Scientist: The starting design is an antibody Fv against a DUF2132 domain-containing protein.
Target: MSMTSKDPLHGITLEKLLIELVDHYGWDGLAKRIDIRCFKSDPSIKSSLSFLRKTPWAREKVEALFIQMRQG
Starting design: VH: QVQLVQSGPEVKKPGASVKVSCKASGYTLLINRISWVRQAPGQGLEWLGWILAFRGKTNYAQKFQGRVTMTTDTSTSTASMELRSLRSDDTAVYYCAREPDREAPSDSDIQVLFLDPWGQGTLVTVSS VL: DIQMTQSPVSLSASVGDRVTITCRASQSISKYLNWYQQKPGRAPKLLIYYASNLHTGGPSRFSGRGSETEFSLTISSLQPEDFATYYCQQLNGYSSTFGQGTKLEIK

The predicted pose of the binder on its target:
């Protein structure tokens, strides 16, 4: 269920969110900001999505970084 | 490198409130918690709580519930801690510290937390 | 609240000594234990995280071990710059408590 229309994550899938982060920071930049193995060891969108979907604390950090990236 | 720079020393009377601020550079407050820790003269470290700007989350130590309020202003990269109804035994150096996280070395879904770096500390003196 | 008890409260030792400081939790905290070093007039510095992991750039003479309720910090060969106060901390994502500290002094 999507959050309210004021939610910066409204209508954005985790996959799209992650693709934008990787495009902006690169895998190395992402790993420096969020220290998890899926960003460091053979990183890929697929393996990272798999981990983030099962790991709420990591997903929360990724979502927070995305919001910060969009703000500026 | 990440730096946390705190506001200057404060002198307060019993019953007053104090607000200590902590400005972050080299990282944003949105993605990591800021913890607040105090140290009375000659005493050990005492945790007050943490704040995470993302979704406005806080958690306060039970001892300080009802007396402490933590806030953030992400536009200025500043975290603040307000302690109300001050007593003489609230005299201490108050520290802010970043609470980064990482994946545990051997357990892929375990979150590991610690305090690094720390601000320089803010002396708050409560005296009549 | 989880109580963290450090032992000893203070300790005198000589350069080159092997020193072990212990920390006991009042209930199991898995490996959610960190160690900090603090010198007078300075903020604490992270030394060990998650019971046994040396913080980046920390001296290899420091090691941590333990789990559940019993933890220790060992300095294999004490150096002049290691005279400080050491604190353990439990931090599991919800709340945190510190041990009372162990002051390590030159003999």
């Amino acid at each position: 269920m999507s959050m309210t229309s004021k939610d910066p994550l409204h209508g954005i899938t985790l996959e799209k969110l992650l693709i934008e982060l990787v495009d902006h920071y690169g895998w190395d930049g992402l790993a420096k900001r969020i220290d998890i193995r899926c960003f460091k060891s053979d990183p890929s969108i697929k393996s990272s999505l798999s981990f983030l979907r099962k790991t709420p604390w990591a997903r929360e950090k990724v979502e927070a970084l995305f919001i910060q990236m969009r703000q500026g | 490198q990440v730096q946390l720079v705190q506001s200057g020393p404060e002198v307060k009377k019993p019953g007053a409130s104090v607000k200590v601020s902590c400005k972050a550079s080299g990282y944003t407050l949105l993605i990591n918690r800021i913890s607040w820790v105090r140290q009375a003269p000659g005493q050990g470290l005492e945790w007050l709580g943490w704040i995470l700007a993302f979704r406005g989350k806080t958690n306060y130590a039970q001892k300080f519930q009802g007396r402490v309020t933590m806030t953030t202003d992400t536009s200025t990269s500043t975290a603040s801690m307000e302690l109300r109804s001050l007593r003489s035994d609230d005299t201490a150096v108050y520290y802010c510290a970043r609470e980064p996280d990482r994946e545990a070395p051997s357990d892929s879904d375990i979150q590991v937390l610690f305090l690094d770096p720390w601000g320089q500390g803010t002396l708050v003196t409560v005296s009549s | 609240d989880i109580q963290m008890t450090q032992s000893p409260v203070s300790l005198s030792a000589s350069v080159g000594d092997r020193v072990t400081i212990t920390c006991r939790a009042s209930q199991s905290i898995s490996k959610y234990l960190n160690w900090y070093q603090q010198k007078p007039g300075r903020a604490p510095k992270l030394l060990i995280y998650y019971a046994s992991n040396l913080h980046t750039g920390g001296p290899s003479r420091f090691s941590g071990r333990g789990s559940e309720t019993e933890f220790s910090l060992t300095i294999s060969s004490l150096q002049p710059e290691d005279f400080a106060t050491y604190y353990c901390q439990q931090l599991n994502g919800y709340s945190s408590t510190f041990g009372q500290g162990t002051k390590l002094e030159i003999k």
How does it sit?

Colleague: All structures and outcomes here are computed, not measured. Numbering is sequential along each chain; H: and L: mark the antibody's heavy and light chains, and unprefixed residues are the target's. The first two heavy-chain loops lie against the helix spanning Glu60 to Gln68, while the third reaches Asp35, Arg37 and Trp57. This design is our baseline until a variant betters it.

Scientist: In H:L52I+H:D101N+H:A104L+H:D107G, the original H:Asp101 touches Trp57 and salt-bridges Lys61, and H:Ala104's backbone hydrogen-bonds to Arg37. H:Leu52 and H:Asp107 only graze the target. Is predicted binding stronger or weaker?

Colleague: Weaker, with no reliable pose to show which mutation is responsible.

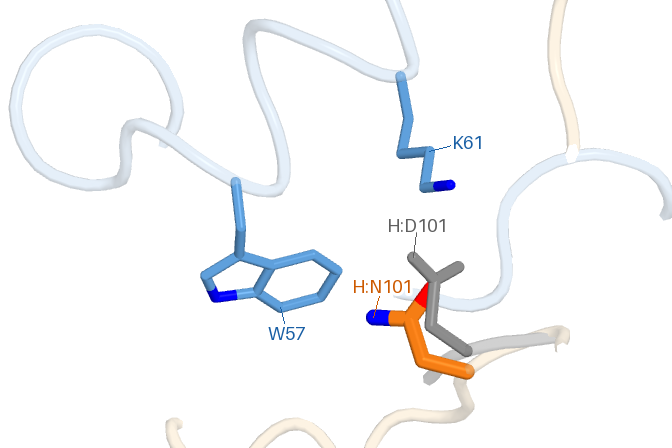
H:D101N overlaid on the earlier pose, with the old side chain gray, the new orange, and target Trp57 and Lys61 blue. Here and below, any dashes link polar atoms that lie close in one sampled model; only those that persist from model to model count as bonds in the text.

Scientist: Would H:R33M, replacing an arginine that brushes Lys61, change predicted binding?

Colleague: Yes, it weakens, and the pose is uncertain. So slight a contact doesn't explain the loss.

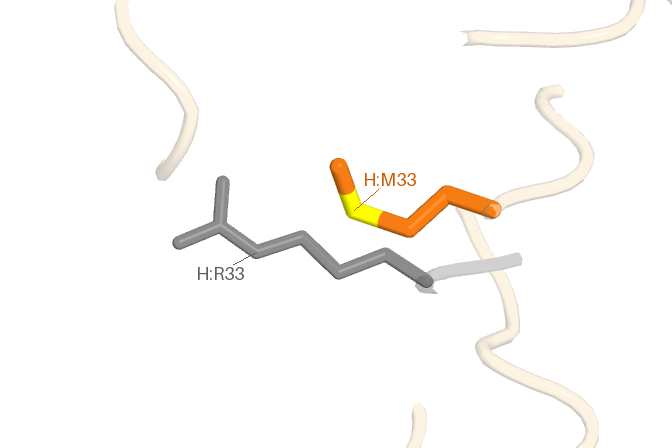
Close-up of H:R33M.

Scientist: Take H:I31W+H:R102I+H:E103I. H:Ile31 rests on Ala64 and Leu65, H:Arg102 pairs with Asp35, and H:Glu103 engages Arg37's charge and backbone. Does modelled binding improve?

Colleague: No, it declines sharply, without a dependable pose. Isoleucines cannot form those salt bridges, and tryptophan may crowd the helix.

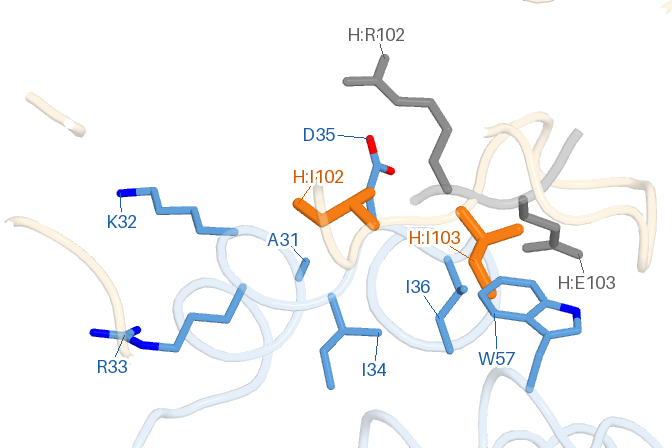
H:R102I+H:E103I overlaid on the earlier pose near Asp35, Ile36 and Trp57.

Scientist: For H:K57R+H:D109G+H:Q111P, H:Lys57 pairs with Glu60, H:Asp109 touches Thr55 and hydrogen-bonds to Trp57, and H:Gln111 leans on Trp57. Is the prediction stronger or weaker binding?

Colleague: Stronger, so this becomes the baseline. H:Arg57 keeps the salt bridge, H:Gly109 the backbone bond, and H:Pro111 the Trp57 packing. Glycine and proline may suit the loop's bound shape, though no mutation is isolated.

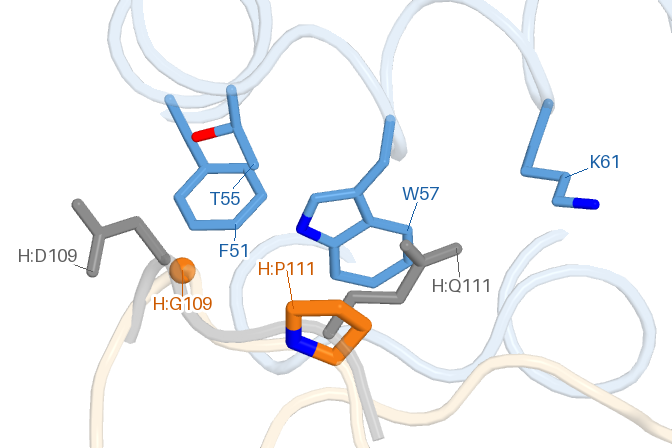
H:D109G+H:Q111P beside Thr55 and Trp57.

Scientist: Would H:T28S+H:I31E+H:E103T bind differently? H:Thr28 meets Gln68, H:Ile31 covers Ala64 and Leu65, and H:Glu103 holds Arg37.

Colleague: Yes, far more weakly in the prediction, with no clear pose. Charge probably suits that nonpolar patch poorly, and threonine lacks glutamate's charge and reach.

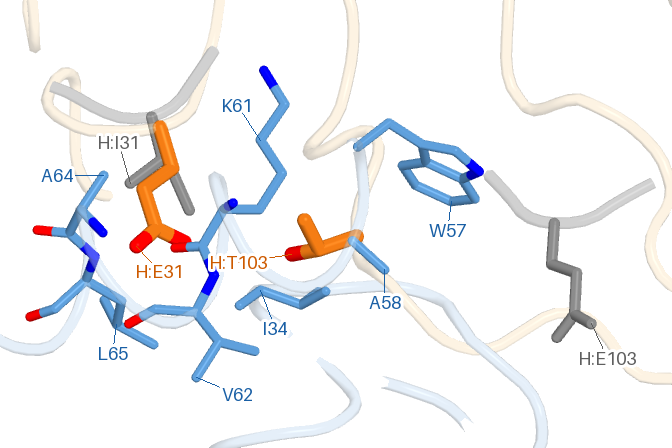
H:I31E+H:E103T overlaid on the earlier pose near Trp57, Ala64 and Leu65.

Scientist: With H:F54W+H:R57P+H:P105F, the outgoing H:Phe54 lies on Glu60, Ala64 and Ile67, H:Arg57 pairs with Glu60, and H:Pro105's backbone bonds to Arg37. Is binding improved?

Colleague: No, predicted binding falls steeply, and placement is unresolved. Added bulk, lost charge or altered loop shapes could each contribute.

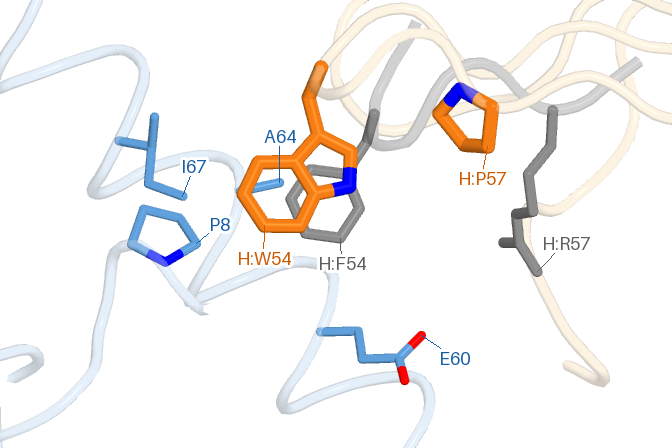
H:F54W+H:R57P beside Glu60, Ala64 and Ile67.

Scientist: H:R55T+H:D101N+H:E103N+H:D107A replaces the acids paired with Lys61 and Arg37, plus H:Asp107, which skims Arg37, and H:Arg55, which lacks a steady partner. Stronger or weaker?

Colleague: Much weaker, by prediction. No trustworthy pose emerges, but removing three acids near basic target residues plausibly costs attraction.

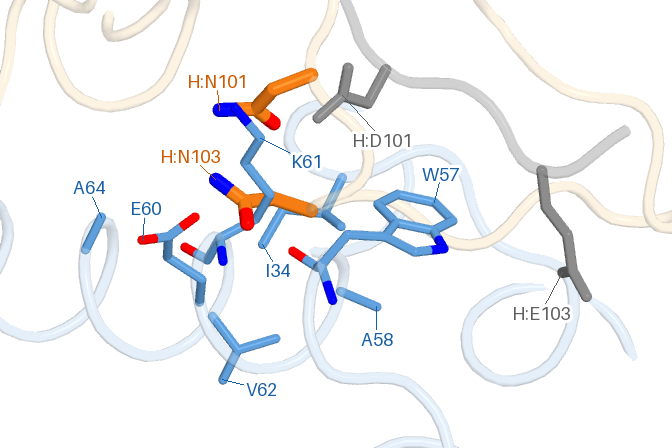
H:D101N+H:E103N overlaid on the earlier pose near Trp57 and Lys61.

Scientist: Would H:D101M alone make a difference? The aspartate touches Trp57 and salt-bridges Lys61.

Colleague: Yes, computed binding strengthens, giving a new baseline. Methionine packs against both residues without the salt bridge. Its flexible, nonpolar side chain probably suits the tryptophan ring and lysine's hydrocarbon stem.

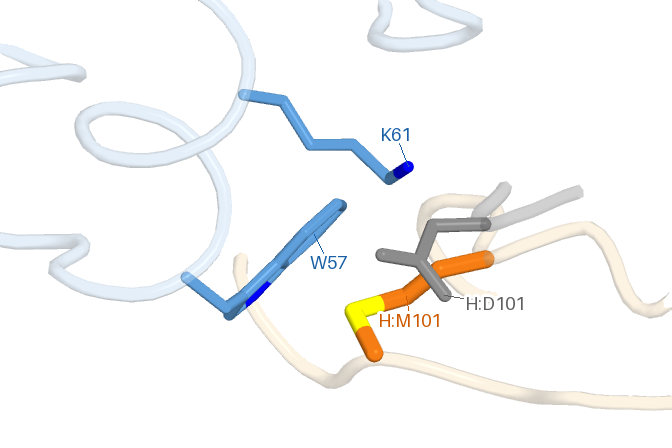
H:D101M beside Trp57 and Lys61.

Scientist: In H:N32D+H:P105V+H:I110L, H:Asn32 grazes Lys61, H:Pro105's backbone bonds to Arg37, and H:Ile110 brushes Trp57. Does predicted binding improve?

Colleague: No, it declines greatly. H:Asp32 gains a salt bridge to Lys61, and H:Arg55 one to Asp7, while H:Val105 and H:Leu110 keep the old contacts. However, H:Glu103 loses its backbone bond to Asp35, H:Ile31 its bond to Lys61, and H:Met101 its Lys61 packing. A shifted third loop may outweigh the new charge pairs.

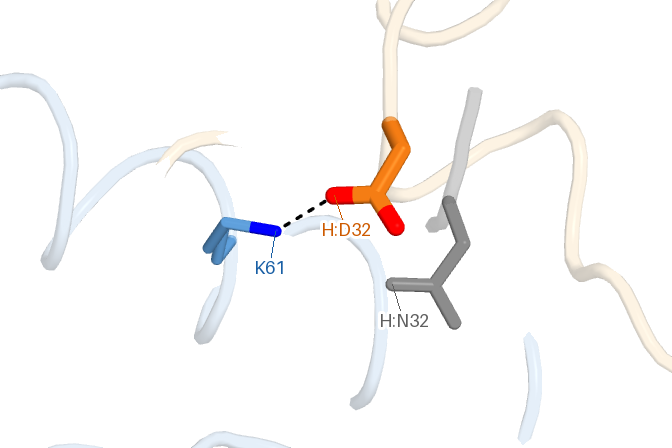
H:N32D beside Lys61.

Scientist: For H:L29F+H:R57K, H:Leu29 has no stable contact and H:Arg57 now only skims Glu60. A stronger binder or a weaker one?

Colleague: Stronger, as modelled, and both mutations carry forward. Neither new residue contacts the target steadily, while H:Ile31 trades Leu65 for Ile34. The contacts leave the gain unexplained.

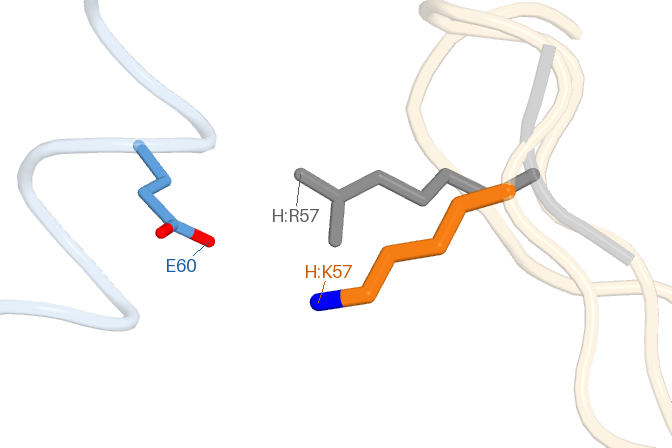
H:R57K near Glu60.

Scientist: Would H:R55S+H:D107Y alter binding? H:Arg55 lightly touches Pro8 and Ile67, as H:Asp107 does Arg37.

Colleague: Yes, it is predicted to be far weaker, with no settled pose. Those faint contacts explain little, though longer-range charge effects might matter.

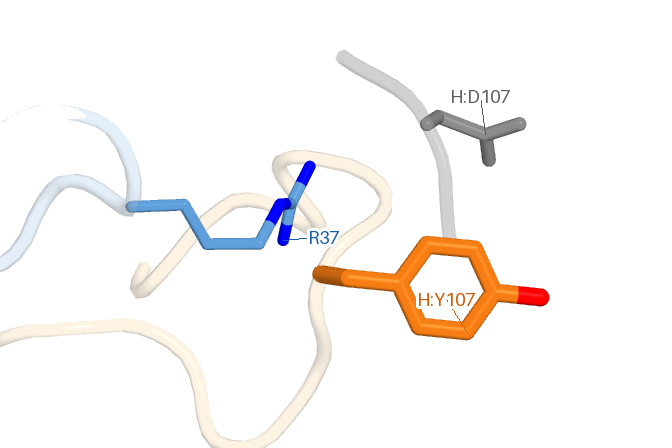
H:D107Y overlaid on the earlier pose near Arg37.

Scientist: Consider H:T28S+H:I31V+H:M101T. H:Thr28 grazes Arg33, Leu65 and Gln68, H:Ile31 meets Ile34 and Ala64, and H:Met101 covers Trp57. Any improvement?

Colleague: No, computed binding drops heavily, and the pose is doubtful. All three side chains shrink, possibly leaving gaps.

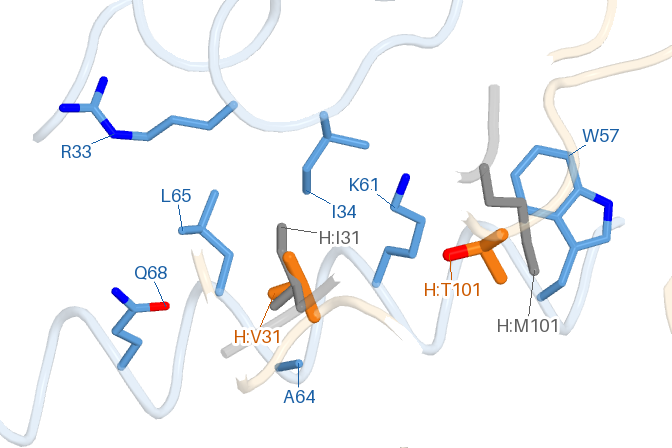
H:I31V+H:M101T beside Ile34, Trp57 and Ala64.

Scientist: In H:L30I+H:E103Q, H:Leu30 rests on Gln68, while H:Glu103 engages Asp35 through Arg37, Phe51 and Trp57. Stronger or weaker?

Colleague: Far weaker in the prediction, without a credible pose. Glutamine keeps glutamate's size, so lost charge is a suspect, although isoleucine's branching could also hurt.

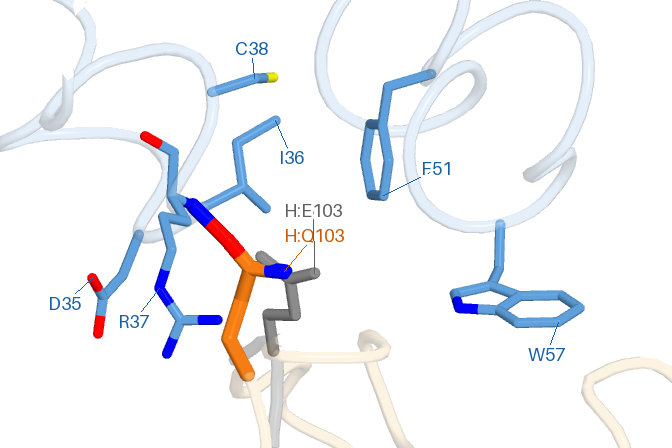
H:E103Q beside Asp35, Ile36 and Arg37.

Scientist: Would H:T28V+H:E103K+H:S108P bind differently? H:Thr28 skims Arg33, Leu65 and Gln68, H:Glu103 pairs with Arg37, and H:Ser108 brushes Arg37 and Phe51.

Colleague: Yes, it is expected to bind much more weakly. Its placement is unclear, but lysine may repel Arg37.

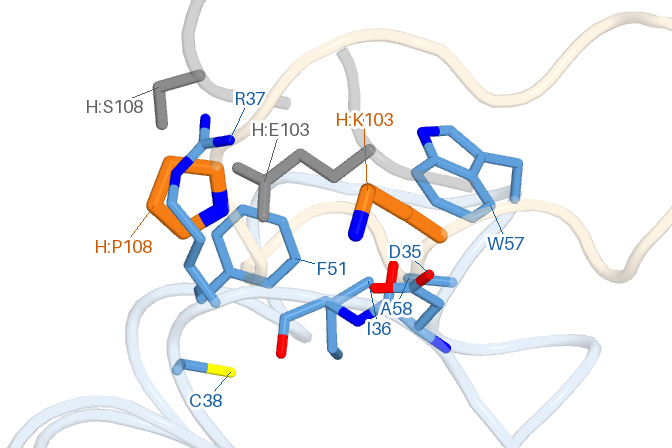
H:E103K+H:S108P overlaid on the earlier pose near Arg37 and Phe51.

Scientist: H:T28P+H:M101R+H:I110V changes that same threonine, the methionine on Trp57, and an isoleucine grazing Trp57. Does binding improve?

Colleague: No, modelled binding declines severely, leaving no reliable pose. Arginine beside Lys61 could bring like charges together.

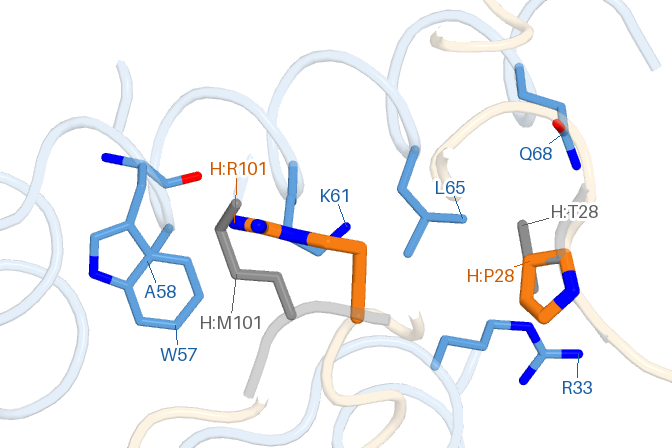
H:T28P+H:M101R overlaid on the earlier pose near Trp57, Lys61 and Gln68.

Scientist: In H:T28P+H:N32D+H:R102Q+H:E103D, H:Thr28 and H:Asn32 lightly touch the helix, H:Arg102 salt-bridges Asp35, and H:Glu103 salt-bridges Arg37. Stronger or weaker?

Colleague: Stronger, by prediction, making this the baseline. H:Pro28 nestles against Arg33, Leu65 and Gln68, H:Asp32 pairs with Lys61, and H:Phe29 and H:Leu30 gain backbone bonds to Gln68. Both old salt bridges go, but H:Gln102 still touches Asp35, and H:Asp103 keeps hydrogen bonds to the backbones of Asp35 and Arg37. A closer fit on the helix may compensate. H:T28P and H:N32D each appear in losing variants too, so context seems important.

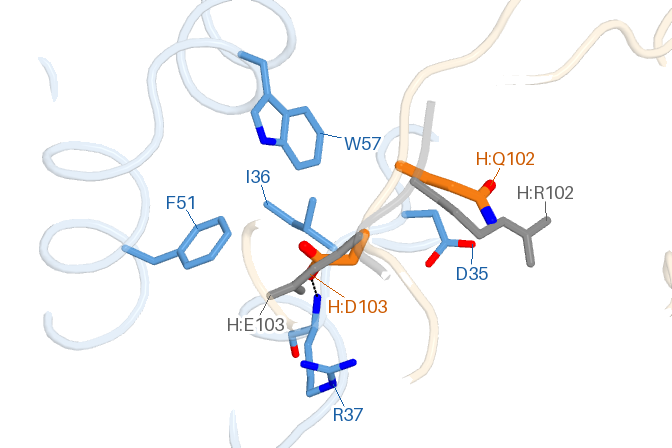
H:R102Q+H:E103D beside Asp35, Ile36 and Arg37.

Scientist: Would H:I31V+H:Q102R+H:S108P change anything? H:Ile31 lies on Lys61, Ala64 and Leu65, H:Gln102 touches Asp35, and H:Ser108 now hydrogen-bonds to Arg37.

Colleague: No, predicted binding is essentially level, and the baseline stays. Valine keeps the packing and arginine regains the Asp35 salt bridge, but proline loses the Arg37 bond, and H:Asp103 its backbone bond to Asp35. Gains and losses may cancel.

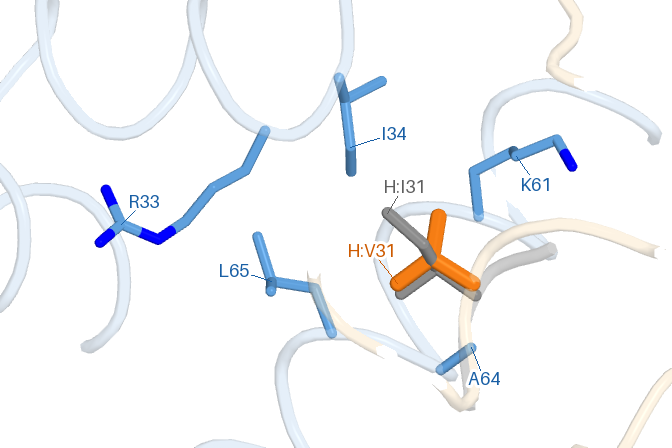
H:I31V beside Lys61, Ala64 and Leu65.

Scientist: With H:F29L+H:I31V, H:Phe29's backbone bonds to Gln68, and H:Ile31 occupies that same patch. Is binding improved?

Colleague: No, computed binding is far weaker. Valine again keeps its packing, but H:Leu29 merely brushes Gln68, and H:Pro28 leaves Arg33. Phenylalanine may support the loop's shape, though no variant isolates it.

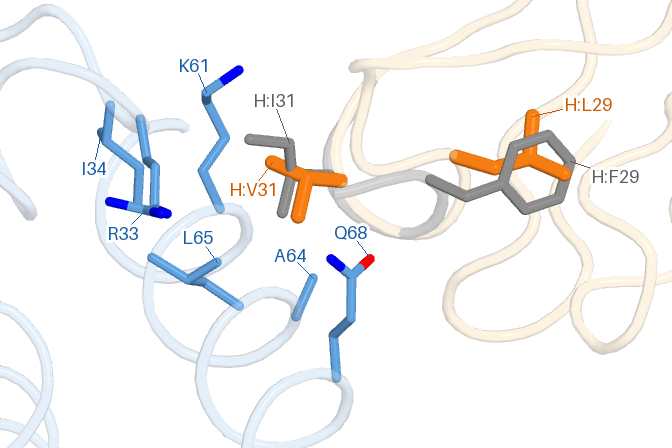
H:F29L+H:I31V beside Arg33, Leu65 and Gln68.

Scientist: Which design is best overall?

Colleague: The one carrying H:T28P+H:L29F+H:N32D+H:D101M+H:R102Q+H:E103D+H:D109G+H:Q111P. It is predicted to bind far better than the start, with a confidently modelled interface.
Its sequence: VH: QVQLVQSGPEVKKPGASVKVSCKASGYPFLIDRISWVRQAPGQGLEWLGWILAFRGKTNYAQKFQGRVTMTTDTSTSTASMELRSLRSDDTAVYYCAREPMQDAPSDSGIPVLFLDPWGQGTLVTVSS VL: DIQMTQSPVSLSASVGDRVTITCRASQSISKYLNWYQQKPGRAPKLLIYYASNLHTGGPSRFSGRGSETEFSLTISSLQPEDFATYYCQQLNGYSSTFGQGTKLEIK

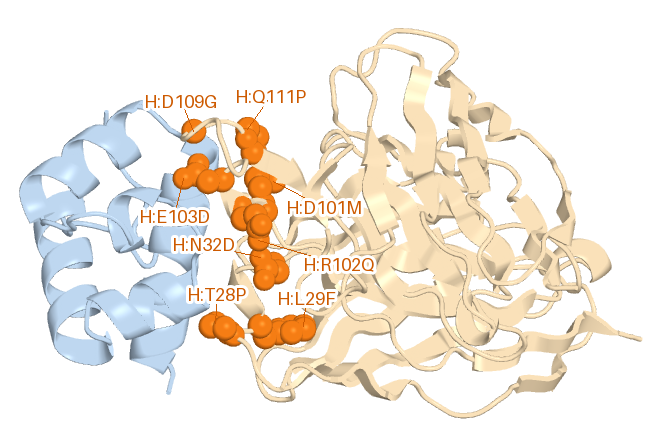
The final complex, with the target pale blue, the binder pale orange, and side chains differing from the start as orange spheres.

Scientist: What does this target want from a binder?

Colleague: The predictions favor nonpolar packing along the helix from H:Pro28, H:Leu30, H:Ile31 and H:Phe54, with phenylalanine at H:29. Around that sit complementary charges: H:Asp32 for Lys61, H:Arg55 for Asp7 and H:Lys57 for Glu60. Against Trp57 they favor methionine at H:101, the only gain isolated by a single mutation, alongside H:Gly109 and H:Pro111. At H:103 they favor an acid that can hydrogen-bond to Arg37's backbone, even without a salt bridge.

They disfavor H:R33M, neutral or positive residues at H:103, bulk or charge at H:31, and replacing H:Pro105 or H:Asp107. Apart from H:R33M, those cautions rest on combined mutations and remain inferences.